Designing a minibinder against YopX

The target is the YopX protein, with this sequence: MGDKGKVGDNNMGITHVKAKSANYWVYGVAIRHDGKCKIYQENEIPISVKEYTICRATDGVDDVDDLIYENDIIEYKMPHCGRRFIAKVFYNEQDMKWCVSVITSEQKCYWDLAFIVNEAEELKVKGNIFD

We start from this 68-residue minibinder: MSDEYEYITEEEAKNYDILKELPPLKGMNVVPHIYRVRDKKTGKEYVLEKIVDKKTGKVLSYVIYPPD

A model of the two together, with the target as the first chain:
């Protein structure tokens, strides 16, 4: 039997995530127990995953209704702009909200993810940094 | 629609006349001010983004690309 809840209990967030097992994505709820990280899915055997690849779901979807996750790479256009943007999804700890960081920018330029989801055109998840 | 955009210097930005200002994009840490501009030498029109640091007001960069 595993140890009772010393290290893994400090955040009981029920957040849907994705993470990598070998080279494929597994989706569900991540639970750490005894230094091991597994993803739990209803009526399925839990799957061991690489903890550093855990990417939390955001509350946004792209234009084909694919859910947007932490560290996803998105591509989109903004109204009045004739160029495409490529950005990485991250959680902004200072402002406590999901943001996107423009990857090709010379400076760190970031935007509220909700703003992009609501205003962008042709918004599409293209991948993730752990692909 | 164009995927070809270029970062230019402030001195290079002086080669363009501002025709009109479009609604700015409101970032978390930056405010891109967006202009329709005309190249003084060629007469060609472009979109120019003047990217400003939201906190300090300093211009960080200029981006230029053809309009849609």
């Amino acid at each position: 039997m595993g140890d009772k809840g010393k290290v893994g209990d400090n955040n009981m967030g029920i957040t849907h995530v994705k993470a990598k097992s070998a080279n494929y994505w597994v989706y569900g709820v991540a639970i750490r127990h005894d230094g091991k990280c597994k993803i739990y899915q209803e009526n399925e055997i839990p799957i061991s995953v690489k903890e550093y690849t855990i990417c939390r779901a955001t509350d946004g979807v792209d234009d084909v209704d694919d859910l947007i996750y932490e560290n996803d790479i998105i591509e989109y256009k903004m109204p009045h702009c004739g160029r495409r943007f490529i950005a990485k999804v991250f959680y902004n700890e200072q402002d406590m909200k999901w943001c996107v960081s423009v990857i090709t920018s010379e400076q760190k330029c970031y935007w509220d993810l909700a703003f992009i989801v609501n205003e962008a055109e042709e918004l599409k998840v293209k991948g993730n940094i752990f692909d | 629609m164009s995927d070809e955009y270029e970062y230019i210097t402030e001195e290079e930005a002086k080669n363009y006349d501002i025709l009109k200002e479009l609604p700015p994009l409101k970032g978390m840490n930056v405010v891109p001010h967006i202009y329709r501009v005309r190249d003084k030498k060629t007469g060609k029109e472009y979109v120019l983004e003047k990217i400003v640091d939201k906190k300090t007001g300093k211009v960080l960069s200029y981006v230029i690309y053809p309009p849609d």

Every structure and binding effect here is computed, and none is measured.

Our first variant makes the substitutions Tyr7→Glu, Met28→Gly and Ser61→Lys in the binder. Predicted binding is sharply reduced, and the complex can no longer be modelled reliably. In the starting design, Met28 reaches from a loop to the target's Asp95, Lys97, Cys99, Tyr110, Trp111 and Asp112, while the binder's Tyr7 rests on target Glu106 and its Ser61 just grazes target Gln107. Removing the methionine side chain is an obvious suspect, but this variant cannot separate the three changes.

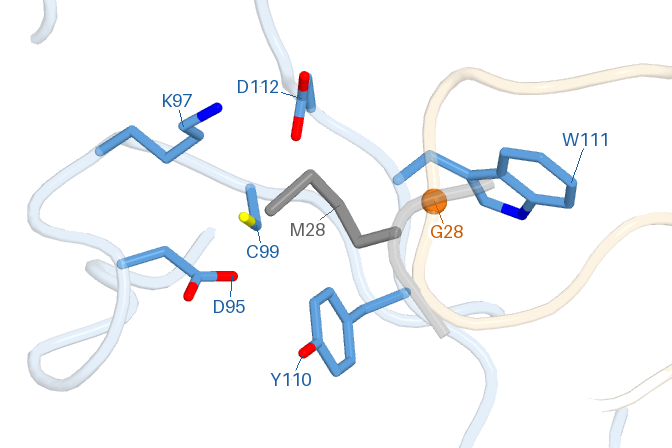
Met28→Gly, with the old side chain in gray, the new residue in orange, and target residues including Cys99, Tyr110 and Trp111 in blue. Dashes in these pictures mark polar contacts in a single prediction; the text counts only contacts that most of the models share.

Back on the starting design, we try Leu25→Ile, Lys26→Arg and Ile34→Asn. This variant ranks far worse, again without a dependable structure. Leu25, in the same loop as Met28, normally lies against the target's Met78, Cys81 and Trp111, and the other two residues make only glancing contact. Altered branching at 25 or a polar side chain at strand position 34 could each be responsible.

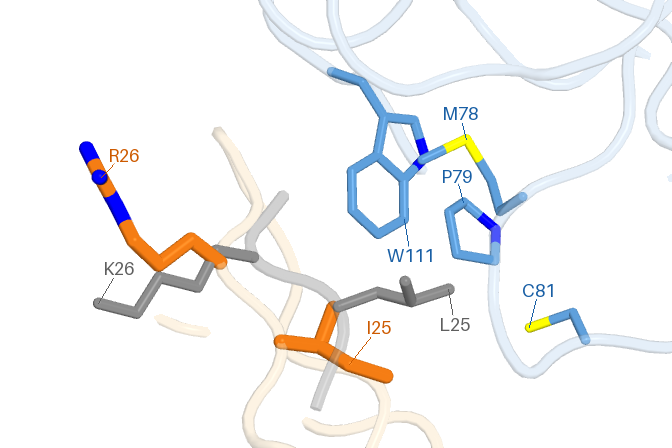
Leu25→Ile and Lys26→Arg, overlaid on the earlier design's pose beside target Met78, Pro79, Cys81 and Trp111.

Now take Leu22→His, Lys26→Pro and Ile34→Val. Predicted binding is improved, and this becomes the running best. His22, in a loop, settles against the target's His80, and Val34 meets target His80 and Cys81, where the old residues only brushed them. Pro26 stays as peripheral as the lysine, though it may stiffen its loop. A closer fit around target His80 is a plausible explanation, but the credit belongs to the set.

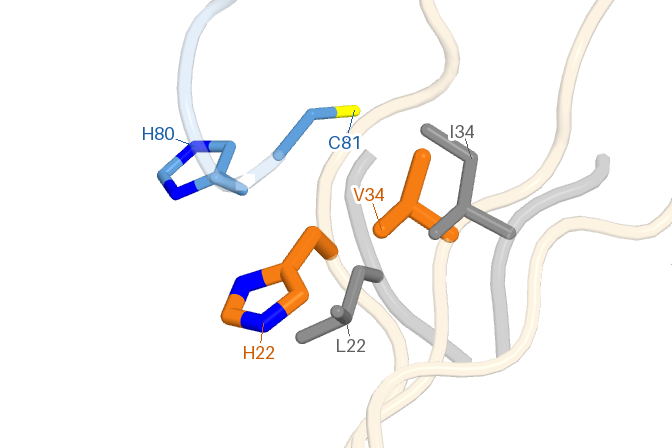
Ile34→Val and Leu22→His beside the target's His80 and Cys81.

On that design we make Ser2→Asp, Leu25→Ile and Met28→Trp. Predicted affinity is much lower. Trp28 keeps the backbone hydrogen bond to the target's Tyr110 and reaches its Asn92, but loses its Lys97, Cys99 and Asp112. Ile25 trades target Trp111 for Phe115, and Asp2 finds no lasting partner. A rigid indole may be unable to follow the surface as methionine does, although the other substitutions could contribute.

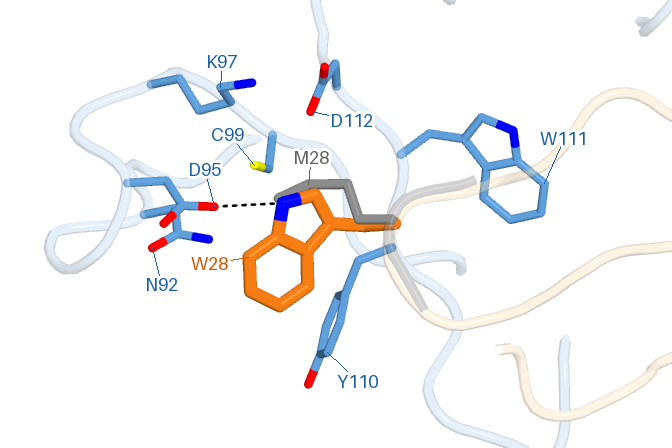
Met28→Trp among target residues including Asn92, Asp95, Tyr110 and Trp111.

What about Met28→Ser alone? It is predicted to bind far more weakly, and no convincing bound arrangement emerges. Serine has the same backbone groups to offer the target's Tyr110, so the likely loss is the long, nonpolar side chain lying against target Cys99, Trp111 and their neighbors.

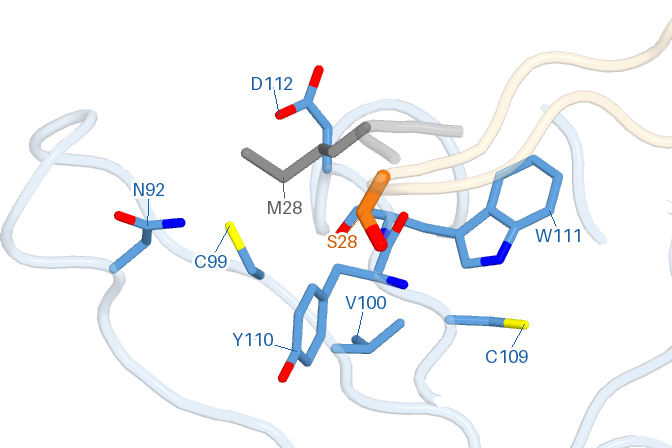
Met28→Ser, placed on the earlier design's pose near target Cys99, Tyr110, Trp111 and Asp112.

Next is Tyr5→His, in the binder's N-terminal loop, and it ranks far lower. Histidine still leans on the target's Arg83 but lacks tyrosine's hydrogen bond to the backbone of target Thr104, presumably because it is shorter. The binder's Leu25 also comes away from target Trp111, so the cost may extend beyond that bond.

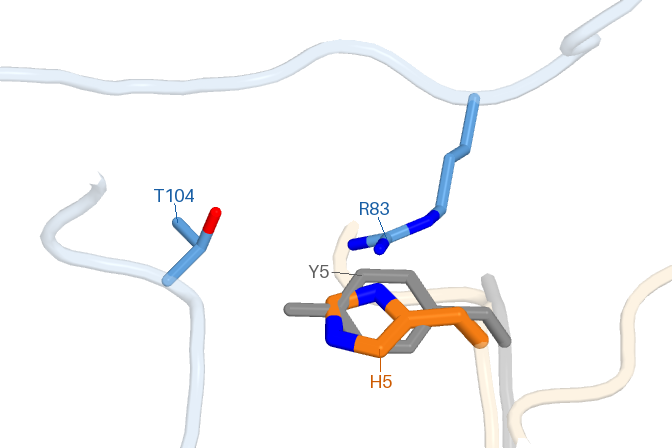
Tyr5→His with the target's Arg83 and Thr104.

Moving to the binder's third strand, we try Glu49→Tyr. It is predicted to bind more tightly, and we carry it forward. The salt bridge to the target's Arg83 gives way to an aromatic ring against its Cys81. Nearby, binder Tyr65 shifts from target Gly82 to Phe85, and binder Pro66 gains a backbone hydrogen bond with that glycine. These gains seem to outweigh the losses, which include the bond from binder Tyr5 to target Thr104.

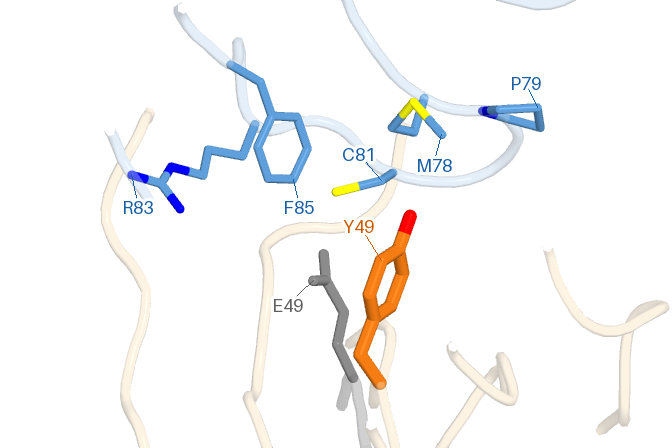
Glu49→Tyr near target residues including Cys81, Arg83 and Phe85.

With Tyr49 in place, we add Met1→Leu, Ile51→Ala and Pro67→Gln. Predicted binding is greatly reduced, leaving the binder's placement uncertain. Beforehand, Met1 has no stable contact, Ile51 skims the target's Gln107, and Pro67 skims its His80, Cys81 and Gly82. Such light contacts do not explain so large a loss.

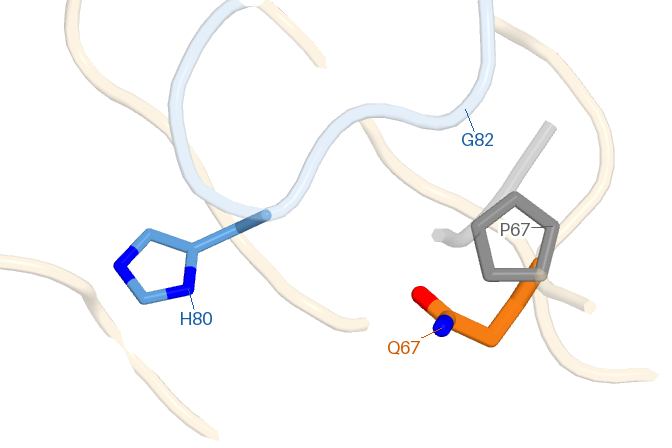
Pro67→Gln, superimposed on the earlier design's pose beside target His80 and Gly82.

Consider Asp3→Leu, Ser61→Glu and Tyr65→Leu. The variant ranks much worse and yields no trustworthy complex. In the running best, Asp3 hydrogen-bonds to the backbone of the target's Arg84, and Tyr65, on the fourth strand, covers target Cys81, Arg83 and Phe85. Binder Ser61 is marginal. Leucine supplies neither a polar group nor a flat ring, so either leucine could be costly.

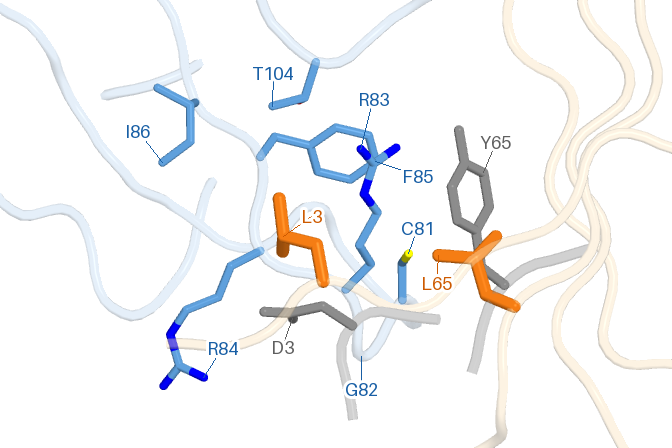
Asp3→Leu and Tyr65→Leu, laid onto the earlier design's pose near target Cys81, Arg83, Arg84 and Phe85.

On the binder's second strand we make the single substitution Pro32→Met. It is predicted to bind much more weakly. Methionine keeps proline's contact with the target's Trp111 and extends to its Phe85. However, binder Tyr65 leaves that phenylalanine, and binder Pro66 loses its backbone bond to target Gly82. In this setting, the longer side chain appears to undo the arrangement that came with Tyr49.

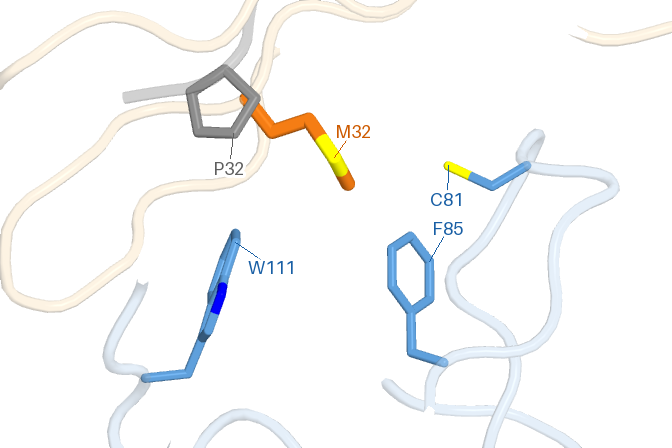
Pro32→Met beside the target's Cys81, Phe85 and Trp111.

Another variant combines Tyr5→Asp, Gly27→Trp and Tyr65→Glu. Its predicted affinity is far lower, with no well-defined binding mode. Both tyrosines normally rest on the target's Arg83, and acidic replacements might complement its charge but give up the ring packing. Tryptophan also adds bulk where the loop glycine passes target Tyr110 and Trp111. We cannot tell which matters most.

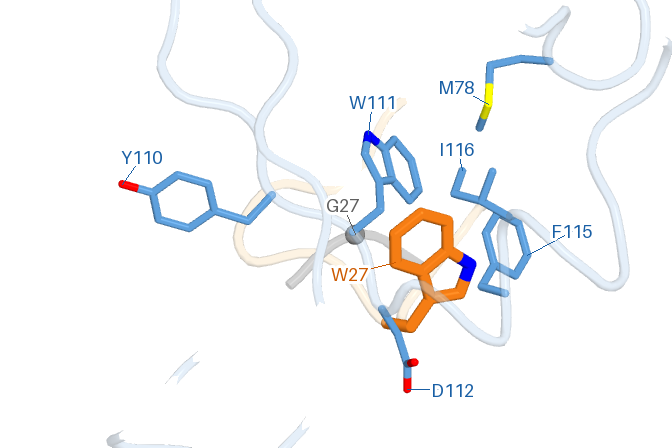
Gly27→Trp, overlaid on the earlier design's pose near target Tyr110, Trp111, Asp112 and Phe115.

Returning to the running best, we try Leu25→Met by itself, and it ranks far lower. Leucine sits against the target's Pro79 and Trp111, whereas methionine turns to its Met78 and holds the tryptophan through a hydrogen bond from the binder's backbone. Meanwhile binder Pro26 comes off target Phe115, and binder Asp3 loses its bond to target Arg84. A few contacts form elsewhere, but with these neighbors the flexible methionine seems to seat the loop less well.

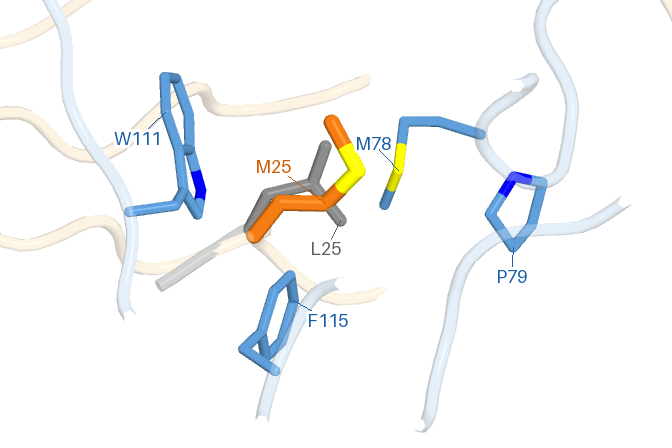
Leu25→Met with target Met78, Pro79, Trp111 and Phe115.

Now we combine His22→Tyr, Met28→Gly and Asp68→Glu. Predicted binding is strongly reduced. Tyr22 still lies on the target's His80, and the C-terminal Glu68 reproduces the aspartate's contacts. Gly28 retains the backbone bond to target Tyr110 but none of methionine's packing, which makes it the likeliest cause.

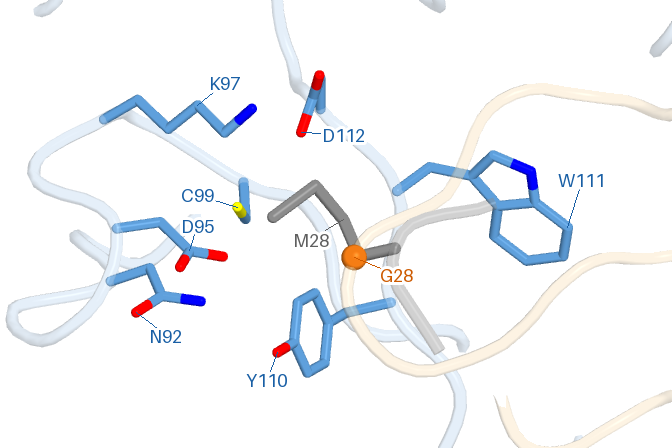
Met28→Gly among target residues including Asp95, Lys97, Cys99 and Trp111.

And Met28→Gly on its own? It ranks far worse, and this time the binder finds no reliable position. Removing that side chain is therefore enough for a large predicted loss, presumably because it uncovers the patch around the target's Cys99, Tyr110 and Trp111.

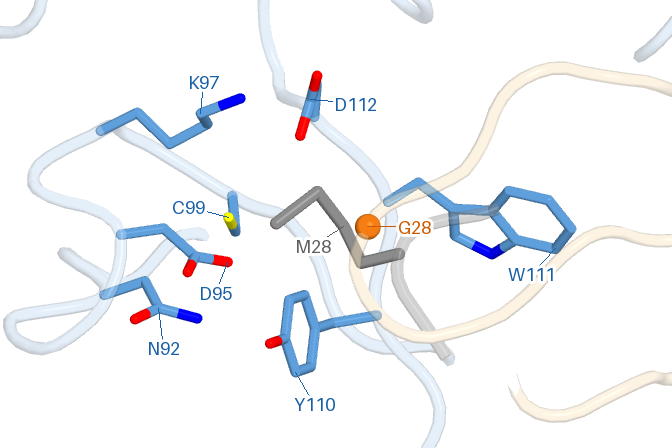
Met28→Gly facing target Cys99, Tyr110, Trp111 and Asp112.

On the binder's first strand, we try Glu21→Ala. Predicted binding is essentially unchanged, and the running best keeps its glutamate. Neither residue makes a lasting contact with the target, so there is probably little to gain or lose at the interface.

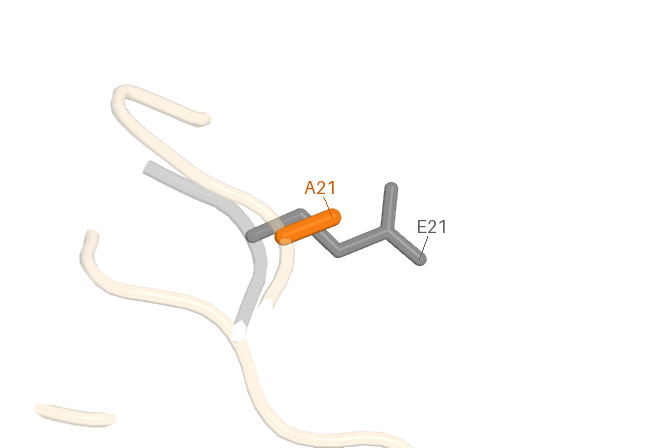
Glu21→Ala, with no target residue near enough to be drawn.

Next we make Leu25→Met, Pro32→Met and Tyr49→Glu together. Predicted affinity is higher, and all three are carried forward. Met25 keeps leucine's contacts with the target's Pro79 and Trp111 and adds its Met78 and Phe115. Met32 extends from target Trp111 to Met78 and Phe85. Glu49 restores the salt bridge to target Arg83, and binder Asp3 gains one with target Arg84, although binder Tyr65 lets go of target Cys81 and Phe85.

Remember that each methionine alone ranks far worse alongside Tyr49, and that tyrosine outranks glutamate in the earlier setting. Perhaps the methionines support each other around target Met78, or perhaps removing the tyrosine ring gives them room. Either way, the value of these substitutions depends on their neighbors.

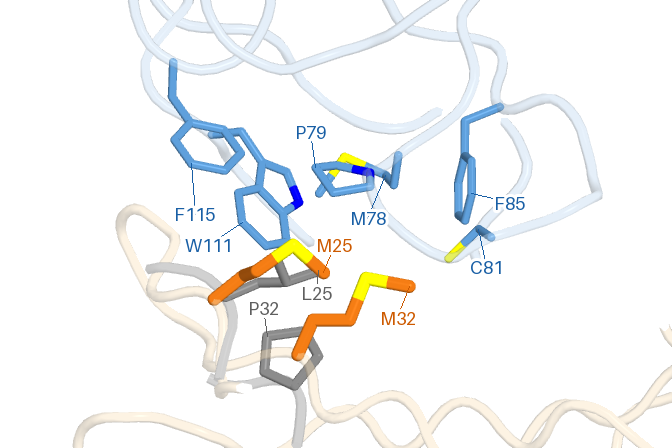
Leu25→Met and Pro32→Met among target residues including Met78, Phe85, Trp111 and Phe115.

From there we try Glu49→Gln, Ile51→Ala and Asp68→Trp. This variant is predicted to bind far more weakly. Neutral Gln49 offers the target's Arg83 a hydrogen bond in place of the salt bridge and packing, and the bridge from binder Asp3 to target Arg84 disappears too. Ala51 gives up a faint contact with target Cys109. Trp68 spreads over target His80, Cys81 and Gly82, where aspartate only grazes the glycine, but that apparently cannot make up for the losses.

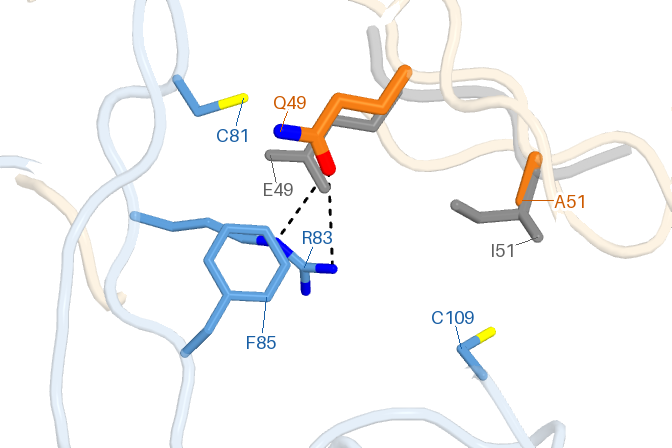
Glu49→Gln and Ile51→Ala near the target's Cys81, Arg83, Phe85 and Cys109.

Take His22→Leu, Met32→Pro and Val34→Ile, each a return to the starting residue. The variant ranks much lower. Leu22 and Ile34 no longer fit closely against the target's His80 and Cys81, and Pro32 reaches target Trp111 but not Met78 or Phe85. Binder Asp3 also loses its hold on target Arg83 and Arg84. Binder Met25 picks up target Cys81 and Phe85, seemingly too little to compensate. We cannot assign the loss to any one substitution.

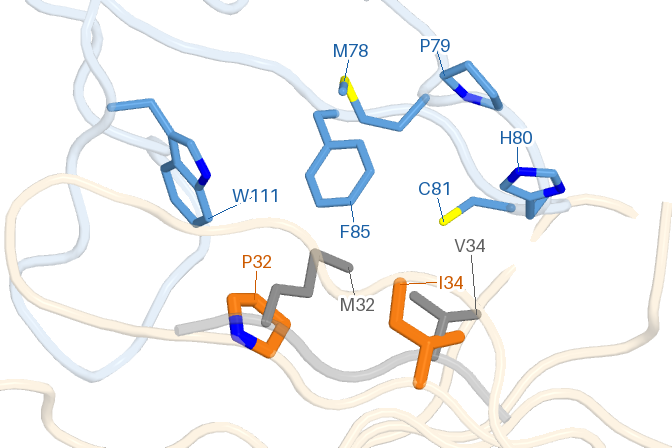
Met32→Pro and Val34→Ile beside target Met78, His80, Cys81, Phe85 and Trp111.

The best design overall carries Leu22→His, Leu25→Met, Lys26→Pro, Pro32→Met and Ile34→Val, with position 49 back at glutamate. It ranks far better than the start, and its interface is modelled with confidence. Here is its sequence: MSDEYEYITEEEAKNYDILKEHPPMPGMNVVMHVYRVRDKKTGKEYVLEKIVDKKTGKVLSYVIYPPD

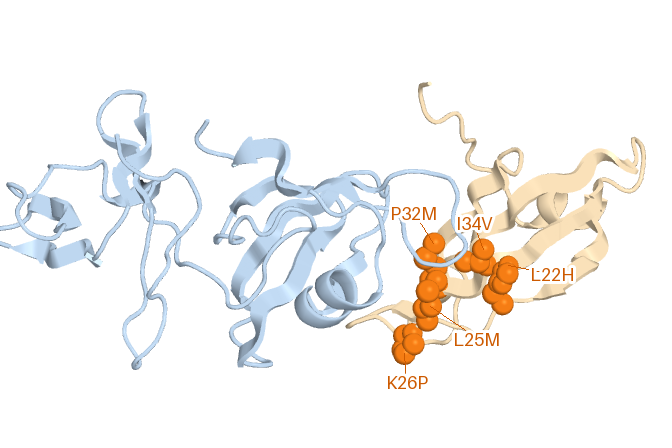
The whole final complex, with the target in pale blue, the binder in pale orange, and the side chains that differ from the start as orange spheres.

So what does YopX want from a binder? The predictions most clearly favor a long, flexible, nonpolar side chain at binder position 28, where methionine covers the target's Cys99, Tyr110 and Trp111. They also favor methionines at binder positions 25 and 32, around target Met78 and Trp111, when the two come together with a glutamate at 49 to pair with target Arg83.

Around the target's His80 and Cys81, the favored design uses binder His22 and the compact Val34, which arrive as a set with Pro26. It meets target Arg83 with the aromatic rings of binder Tyr5 and Tyr65, and target Arg84 with the acidic binder Asp3.

The predictions argue against shrinking the binder's Met28, replacing its Tyr5 with histidine, or adding just one of the methionines at 25 and 32 alongside Tyr49. Tryptophan at 28, isoleucine at 25, glutamine at 49 and loss of the ring at 65 also look unfavorable, though we see those only in combination with other substitutions.